# Tuning a minibinder against the nucleoid-associated protein BWX88_04205

An exposed strand edge offers backbone hydrogen bonds, while neighbouring helices offer oily patches bordered by charges. How can one small protein satisfy both? That is the problem posed by this site on BWX88_04205, a nucleoid-associated protein from Planctomycetota. Every structure and outcome here is computed, with no binding measurement behind it.

Target sequence: MFGDIGKMLKMAGQLKTKLPEVRQRIQSSQFTGQSAGGRVRAVVNGKLGLETLEIQPELLAELSADGSLDASLLGDLLKVAISDGQQQAADAMQQAMMELTGGMKLPGMDGLF

Starting binder: MIKIKISEPIDPDEIVVMERDGEIYIRLGKIVVESELEGSSKAGPLTPEMREAFEKARKEQEQ

In silico complex, binder last:
């Protein structure tokens, strides 16, 4: 625990200035999730939305080998790829906040996100 | 390749895929992507008729 309240107040002021910049950096970043050995690729942004979704034609052919598409399996592969990208985005935000704060909890910080 | 921008968060657990008449339909929340197996795709809003079709497909896939 810091025993110097002056240092904590200085850090809080710097966080107020830096926090929007860090949030914007992560939110405008892209994260690529994948499944099926890379044959499904989902680019997710830092707001957890989807930028692109790519499915290799070879995978679609494989999932249709019995005459009709295995839609349930394709759906599962899409869920995995998108979840993978979203987890990377969440981890990046958490890492950036941890680096910004040095792992410390500051008064009023919860309202700054 | 499907290029869609959805700025709100997507819930992966609400993704449903179905195939109809050789075309693939993917529900991504309020947006449906239609893709031919041979490569072209287009996107549009989820209609009430499509919502019913996706709910039926989800139930059948859970069996």
């Amino acid at each position: 625990m810091f025993g110097d309240i002056g240092k904590m107040l200085k850090m809080a002021g710097q966080l107020k200035t830096k926090l929007p910049e860090v949030r914007q950096r992560i939110q405008s970043s892209q994260f690529t999730g994948q499944s099926a050995g890379g044959r499904v690729r989902a680019v997710v942004n830092g707001k957890l939305g989807l930028e692109t979704l790519e499915i290799q034609p070879e995978l679609l052919a494989e999932l249709s080998a019995d005459g009709s598409l295995d839609a349930s399996l394709l759906g599962d592969l899409l869920k995995v790829a998108i979840s993978d990208g979203q987890q990377q985005a969440a981890d990046a935000m958490q890492q950036a906040m941890m680096e910004l704060t040095g792992g410390m909890k500051l008064p009023g910080m919860d309202g700054l996100f | 390749m499907i290029k869609i921008k959805i700025s709100e968060p997507i819930d992966p657990d609400e993704i449903v895929v179905m195939e109809r008449d050789g075309e693939i339909y993917i529900r991504l929340g309020k947006i449906v992507v239609e893709s031919e197996l041979e490569g072209s795709s287009k996107a549009g809003p989820l209609t009430p008729e499509m919502r019913e079709a996706f709910e039926k497909a989800r139930k059948e896939q859970e069996q």

The binder's first strand runs along target residues Leu50 to Glu54, and its second lies against the helix bearing target Ala71 to Lys79. Swaps are always in the binder. Each mutant is made from, and compared with, the baseline: the best design so far.

## Mutant 1

What do p.Ile4Val, p.Ser7Asn, p.Ile15Val and p.Glu19Gln do together?

Prediction: The modelled interface improves, and this becomes the baseline. Strand pairing shifts: residue 4 bonds to the backbone of target Leu53 instead of Glu51, while binder Asn7 and Ile2 gain backbone bonds to target Leu50 and Ile55. Binder residues 15 and 19 keep their contacts. The rearranged pairing may explain the gain.

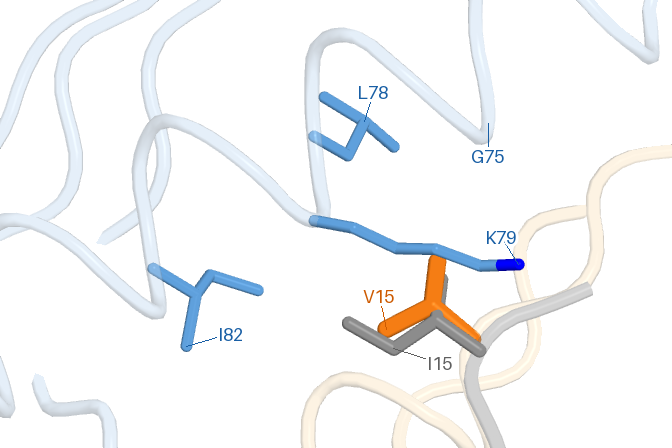
p.Ile15Val near target Leu78 and Lys79, with the old side chain gray, the new orange and target residues blue. Only one of the repeated predictions is pictured each time, with dashes for its possible hydrogen bonds; the text goes by what most predictions agree on, which may be fewer bonds.

## Mutant 2

How does the binder respond to p.Ile6Val, p.Glu8Asp, p.Pro9Ala and p.Gln61His?

Prediction: Predicted affinity decreases. Binder residues 7 and 8 lose their backbone bonds to target Leu50, which pairs with binder Val6 instead. New contacts with target Leu48 apparently do not compensate.

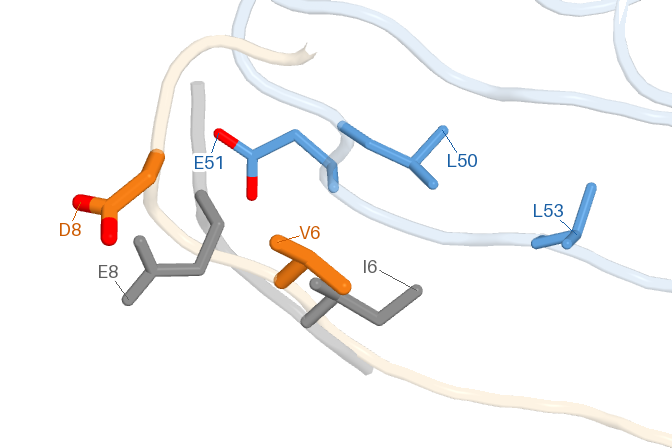
p.Ile6Val and p.Glu8Asp beside target Leu50, Glu51 and Leu53.

## Mutant 3

What follows from p.Asn7Gly, p.Pro12Ala, p.Val17Met and p.Ile26Lys?

Prediction: A large predicted loss, with no reliable placement of the binder. Binder Ile26 previously rested against target Leu78, so lysine may put a charge into an oily patch. Glycine could also loosen the paired loop.

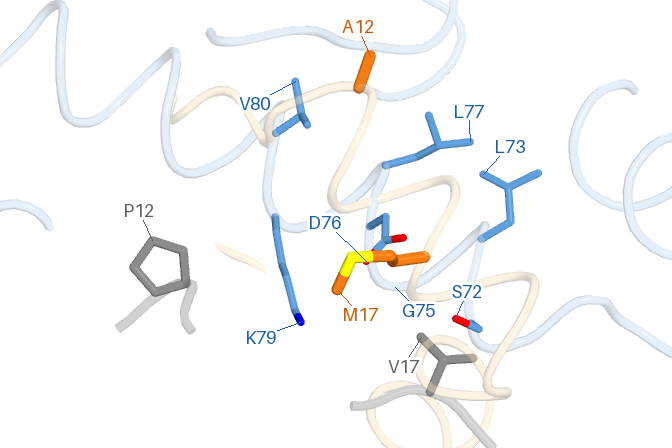
p.Pro12Ala and p.Val17Met, overlaid on the baseline pose, with target Ser72, Gly75 and Lys79.

## Mutant 4

Where do p.Lys3Gly, p.Ile6Ala and p.Leu28Gln lead?

Prediction: The modelled interface deteriorates sharply, leaving the pose uncertain. The swaps remove the lysine that formed a salt bridge with target Glu54, and shrink or make polar the side chains covering target Leu50 and Leu53. Any could contribute.

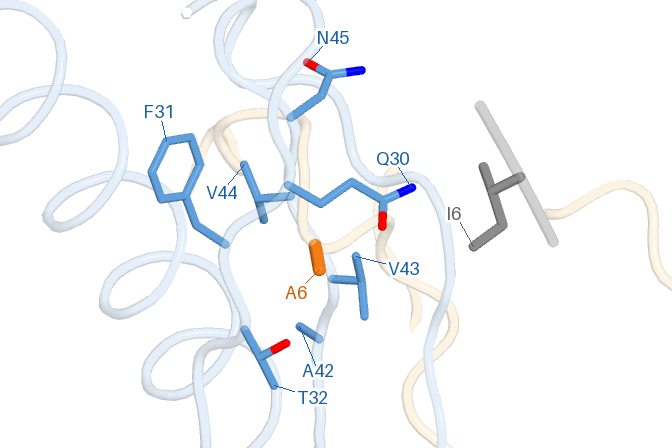
p.Ile6Ala, overlaid on the baseline pose, with target Phe31, Val43 and Val44.

## Mutant 5

What happens with p.Met1Gln, p.Pro9Val, p.Ile26Pro and p.Leu37Ala?

Prediction: This is expected to be a far weaker binder, with no dependable pose. Proline lacks a backbone NH and may disrupt the binder's third strand, which contacted target Leu78. Alanine at 37 offers less to target Leu60.

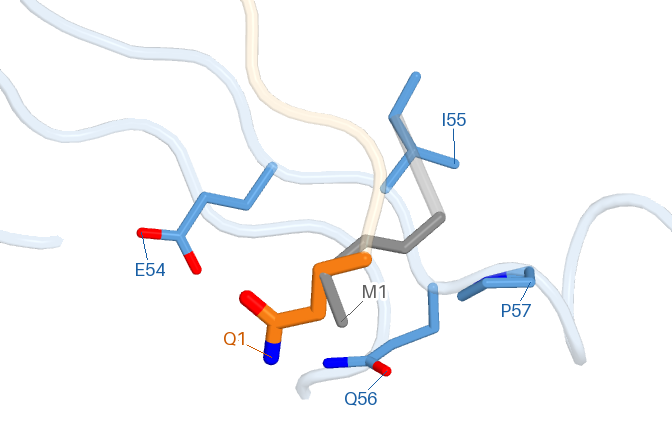
p.Met1Gln near target Gln56 and Pro57.

## Mutant 6

How do p.Ile6Val, p.Pro9Val and p.Pro12Leu fare?

Prediction: Predicted affinity increases, and all three swaps are carried forward. Binder Val6 retains its contacts with target Leu50 and Glu51, and Val9 settles against target Gly49. Binder Leu12 keeps target Ile82 but leaves Ser83 and Gln86. Leucine suits that hydrophobic partner, though the contacts alone do not explain the gain.

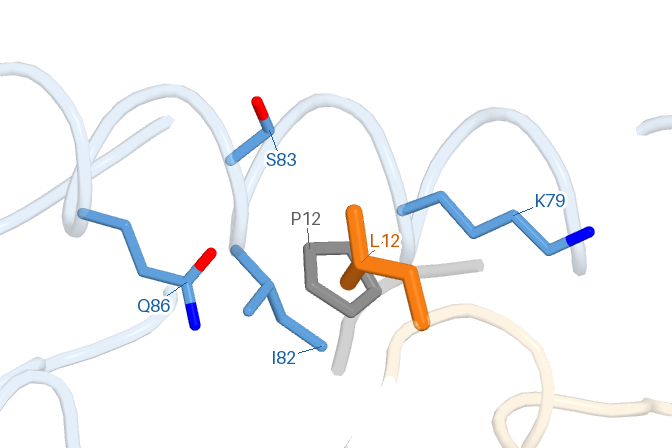
p.Pro12Leu with target Lys79, Ile82, Ser83 and Gln86.

## Mutant 7

What comes of p.Glu8Ala, p.Val17Trp and p.Ile26Glu?

Prediction: Predicted affinity decreases steeply, and no trustworthy pose emerges. Binder Val17 sat against target Ala71, Leu74 and Gly75, where tryptophan may not fit. Glutamate at 26 brings charge toward target Leu78.

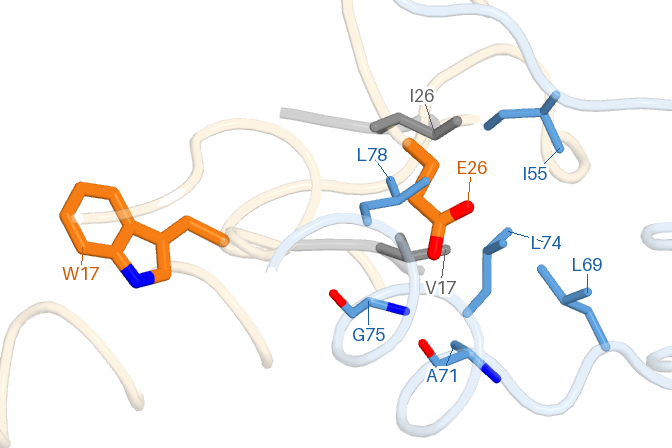
p.Val17Trp and p.Ile26Glu, overlaid on the baseline pose, with target Leu74, Gly75 and Leu78.

## Mutant 8

What is the effect of p.Asn7Leu and p.Gln61Met?

Prediction: The modelled interface deteriorates. Residue 7 still pairs with target Leu50 but trades its backbone bond to Glu51 for simple contact. Binder Met61 adds target Ala71, apparently too little in return.

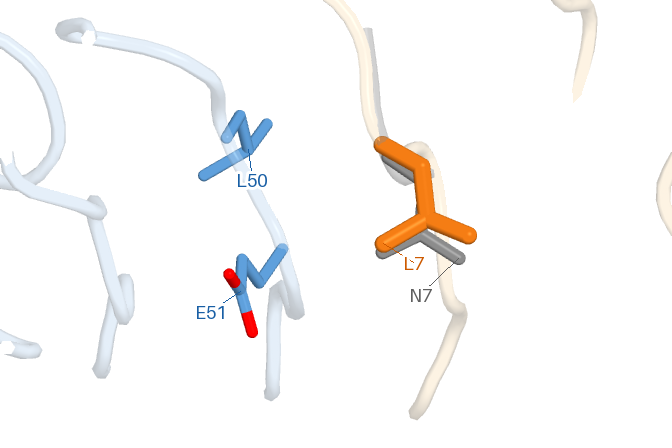
p.Asn7Leu beside target Leu50 and Glu51.

## Mutant 9

What results from p.Ile2Val, p.Lys5Arg, p.Glu8Lys and p.Leu28Met?

Prediction: The predicted loss is large. The shorter binder Val2 still pairs with target Ile55 but no longer reaches Leu60. The other swaps keep their contacts, so the size of the drop is largely unexplained.

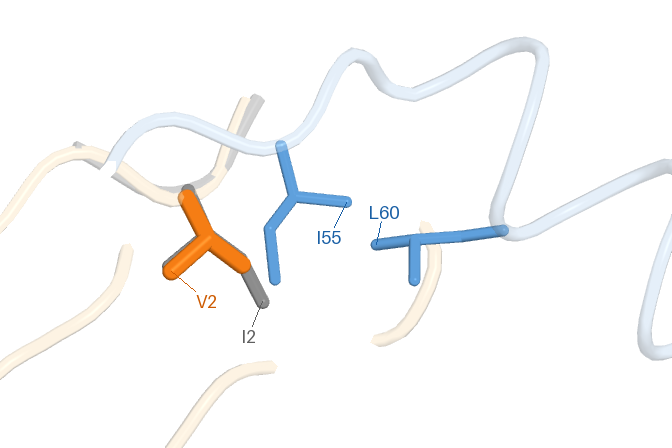
p.Ile2Val with target Ile55 and Leu60.

## Mutant 10

How do p.Lys5Arg and p.Val6Ile compare with the baseline?

Prediction: A weaker binder is expected. Both positions keep their contacts, but binder Asn7 loses its backbone bond to target Leu50, and Val9 leaves target Gly49. Isoleucine's extra carbon may nudge the loop, although arginine's role is not separated.

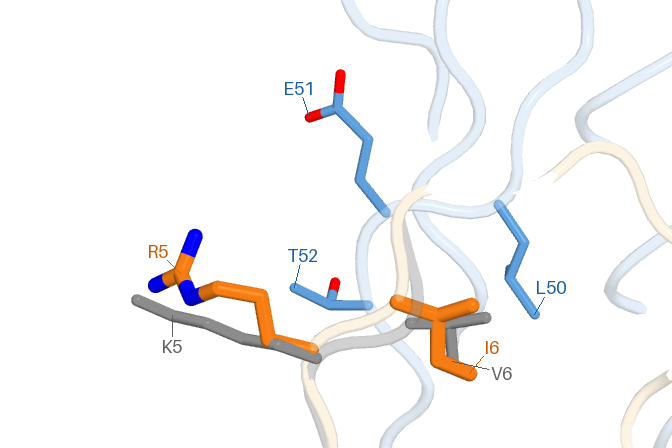
p.Val6Ile and p.Lys5Arg along target Leu50, Glu51 and Thr52.

## Mutant 11

What do p.Leu12Met and p.Glu23Leu bring?

Prediction: A predicted gain, making this the baseline. Binder Met12 keeps target Ile82 and adds Lys79, perhaps because its flexible chain can lie along lysine's hydrocarbon stem. Residue 23 has no lasting target contact either way, but could act indirectly.

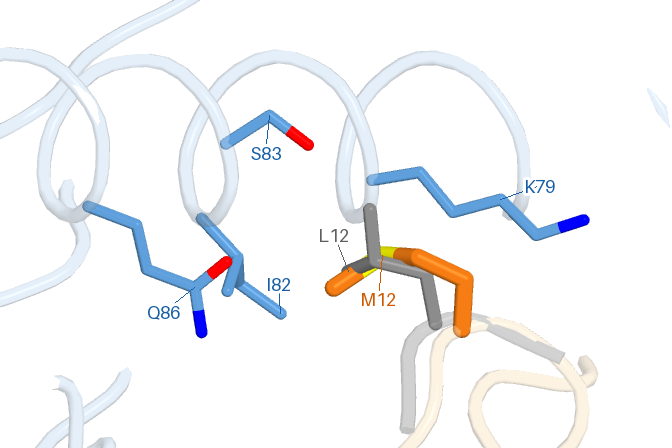
p.Leu12Met with target Lys79 and Ile82.

## Mutant 12

What happens on introducing p.Val4Trp and p.Val6Tyr?

Prediction: The modelled interface deteriorates greatly. Binder Trp4 touches target Leu50 and Leu53 but loses the backbone bond to Leu53, while binder Tyr6 keeps valine's contacts. The rings may hold the strands apart.

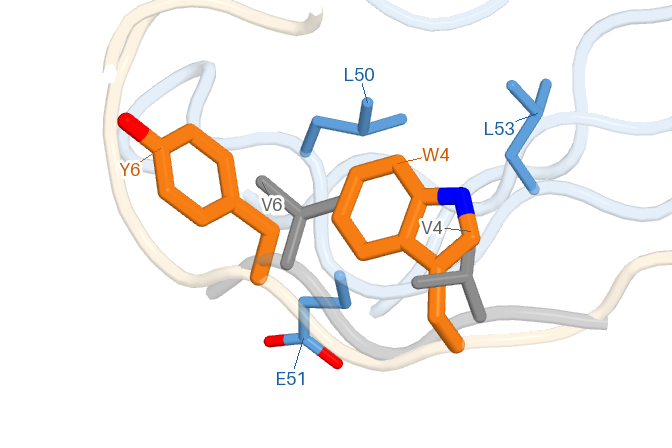
p.Val4Trp and p.Val6Tyr beside target Leu50, Glu51 and Leu53.

## Mutant 13

How does the design take p.Met1Gln, p.Val4Met, p.Leu37Asn and p.Gln61Ile?

Prediction: It is expected to be a much weaker binder. Binder Met4 only grazes the strand, no longer bonded to target Leu53, and polar Asn37 abandons target Leu60 and Ser64. A hydrogen bond from binder Gln1 to target Gln56 seems poor compensation.

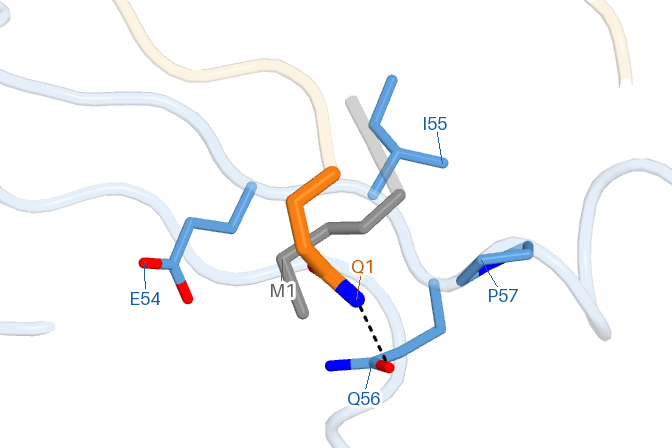
p.Met1Gln with target Glu54, Ile55, Gln56 and Pro57.

## Mutant 14

What changes with p.Ile24Val and p.Leu37Val?

Prediction: Predicted affinity is about unchanged, and the baseline stays. Binder Val24 loses target Leu60 but keeps Leu69, while binder Val37 still covers target Leu60 and Ser64. This patch seems to tolerate smaller side chains that remain hydrophobic.

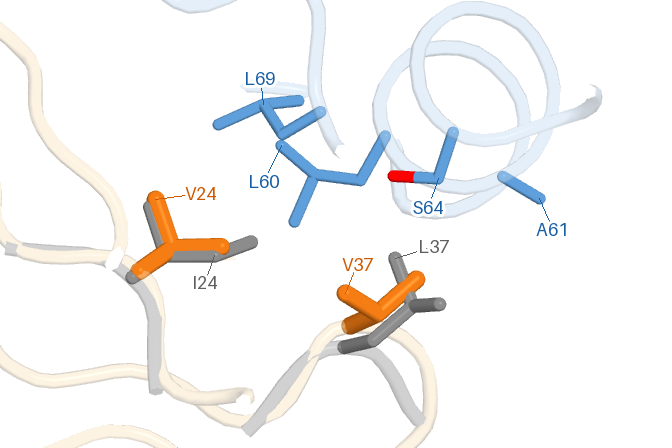
p.Leu37Val and p.Ile24Val near target Leu60, Ser64 and Leu69.

## Mutant 15

Where do p.Val9Gln and p.Val17Ile leave the design?

Prediction: The result is a predicted loss. Binder Gln9 leaves target Gly49 to bond with the backbone of Lys47, and binder Ile17 keeps valine's partners. Elsewhere, binder Val4 and Leu28 lose side-chain contact with target Leu53, which may outweigh the contacts gained.

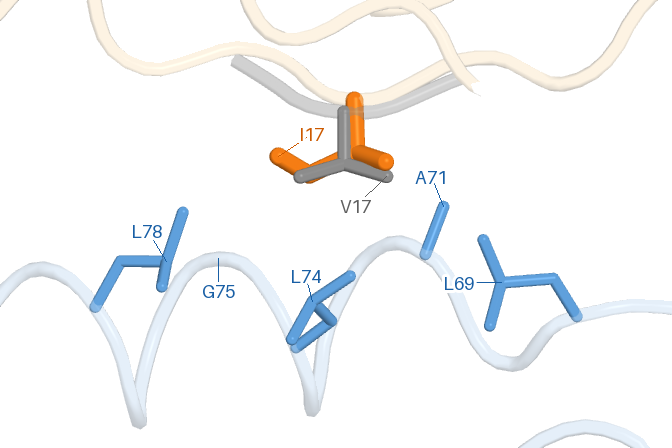
p.Val17Ile with target Ala71, Leu74 and Gly75.

## Mutant 16

What do p.Val4Leu and p.Asn7Met do?

Prediction: Predicted affinity decreases. Binder Leu4 preserves the contacts with target Leu53, but Met7 loses the backbone bond to target Glu51, as Leu7 did. Asparagine may better support the loop shape needed for pairing.

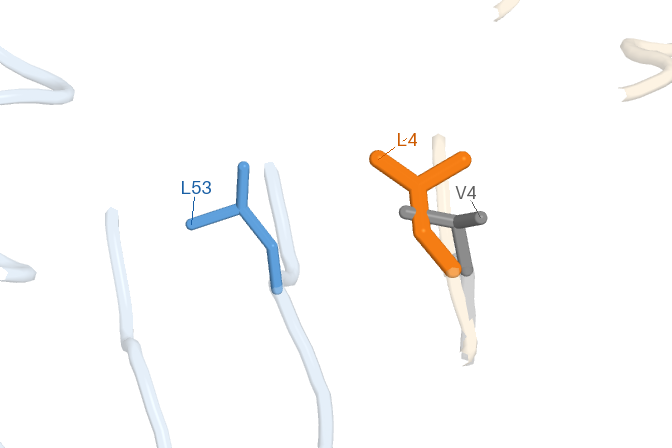
p.Val4Leu beside target Leu53.

## Mutant 17

How do p.Val4Phe, p.Leu28Ile and p.Leu37Met perform?

Prediction: The modelled interface deteriorates. Binder Phe4 and Ile28 both retain target Leu53, whereas Met37 only brushes target Leu60 and Ser64. That looser fit is one possible cause.

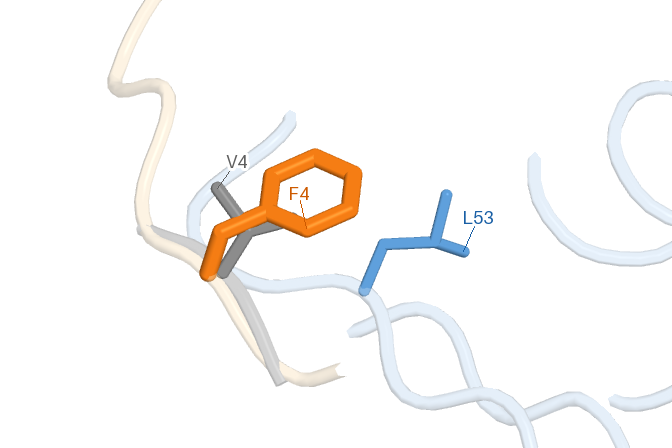
p.Val4Phe beside target Leu53.

## Mutant 18

What follows from p.Lys3Arg, p.Glu8Val and p.Ile10Val?

Prediction: This is expected to be a weaker binder. Binder Arg3 preserves the salt bridge to target Glu54, and both valines add contact with target Leu50. However, binder Asn7 loses its backbone bond there and Val9 leaves target Gly49, suggesting that loop geometry outweighs added hydrophobic contact.

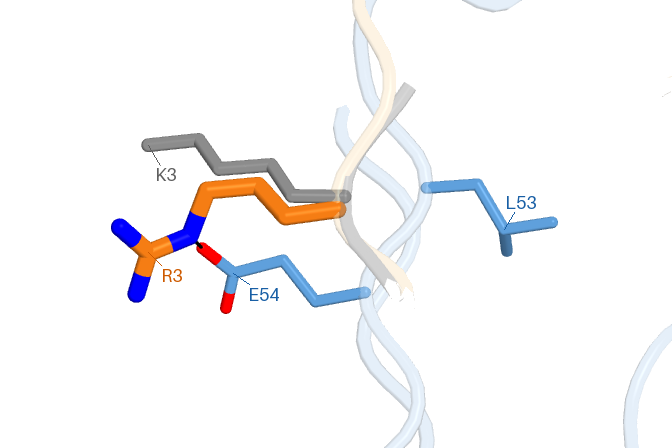
p.Lys3Arg with target Leu53 and Glu54.

## What this target wants

Mutant 11 is the best overall, with a confidently modelled interface and a large predicted gain over the start. It carries p.Ile4Val, p.Ile6Val, p.Ser7Asn, p.Pro9Val, p.Pro12Met, p.Ile15Val, p.Glu19Gln and p.Glu23Leu.

Final binder: MIKVKVNEVIDMDEVVVMQRDGLIYIRLGKIVVESELEGSSKAGPLTPEMREAFEKARKEQEQ

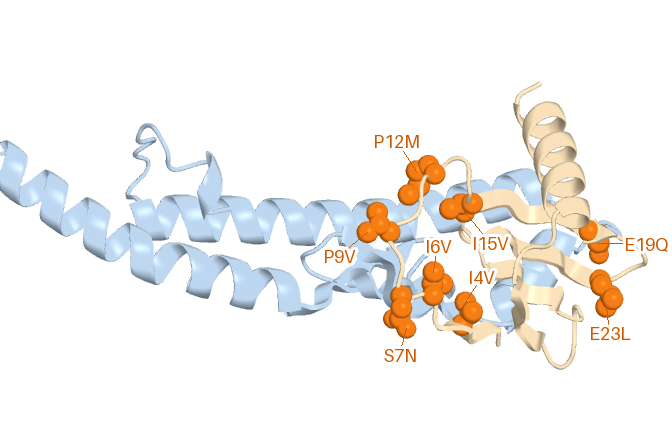
The final complex, target pale blue and binder pale orange, with side chains that differ from the start as orange spheres.

Swaps always came in groups, so single-position preferences are inferences. The predictions favor backbone pairing from binder residues 2, 4, 6, 7 and 8 to target Ile55, Leu53, Glu51 and Leu50. That segment does best with isoleucine at 2, compact valines at 4, 6 and 9, asparagine at 7, and a positive charge at 3 facing target Glu54.

Against the target's helices, the predictions favor methionine at binder position 12, modest aliphatic side chains at 15, 17, 24, 26 and 37, and glutamine at 19 bonding to the backbone of target Leu69. Binder Leu28 covers target Leu53. They disfavor large rings at 4, 6 and 17, charge or proline at 26, polar side chains at 28 and 37, and extra hydrophobic contact bought at the cost of strand pairing.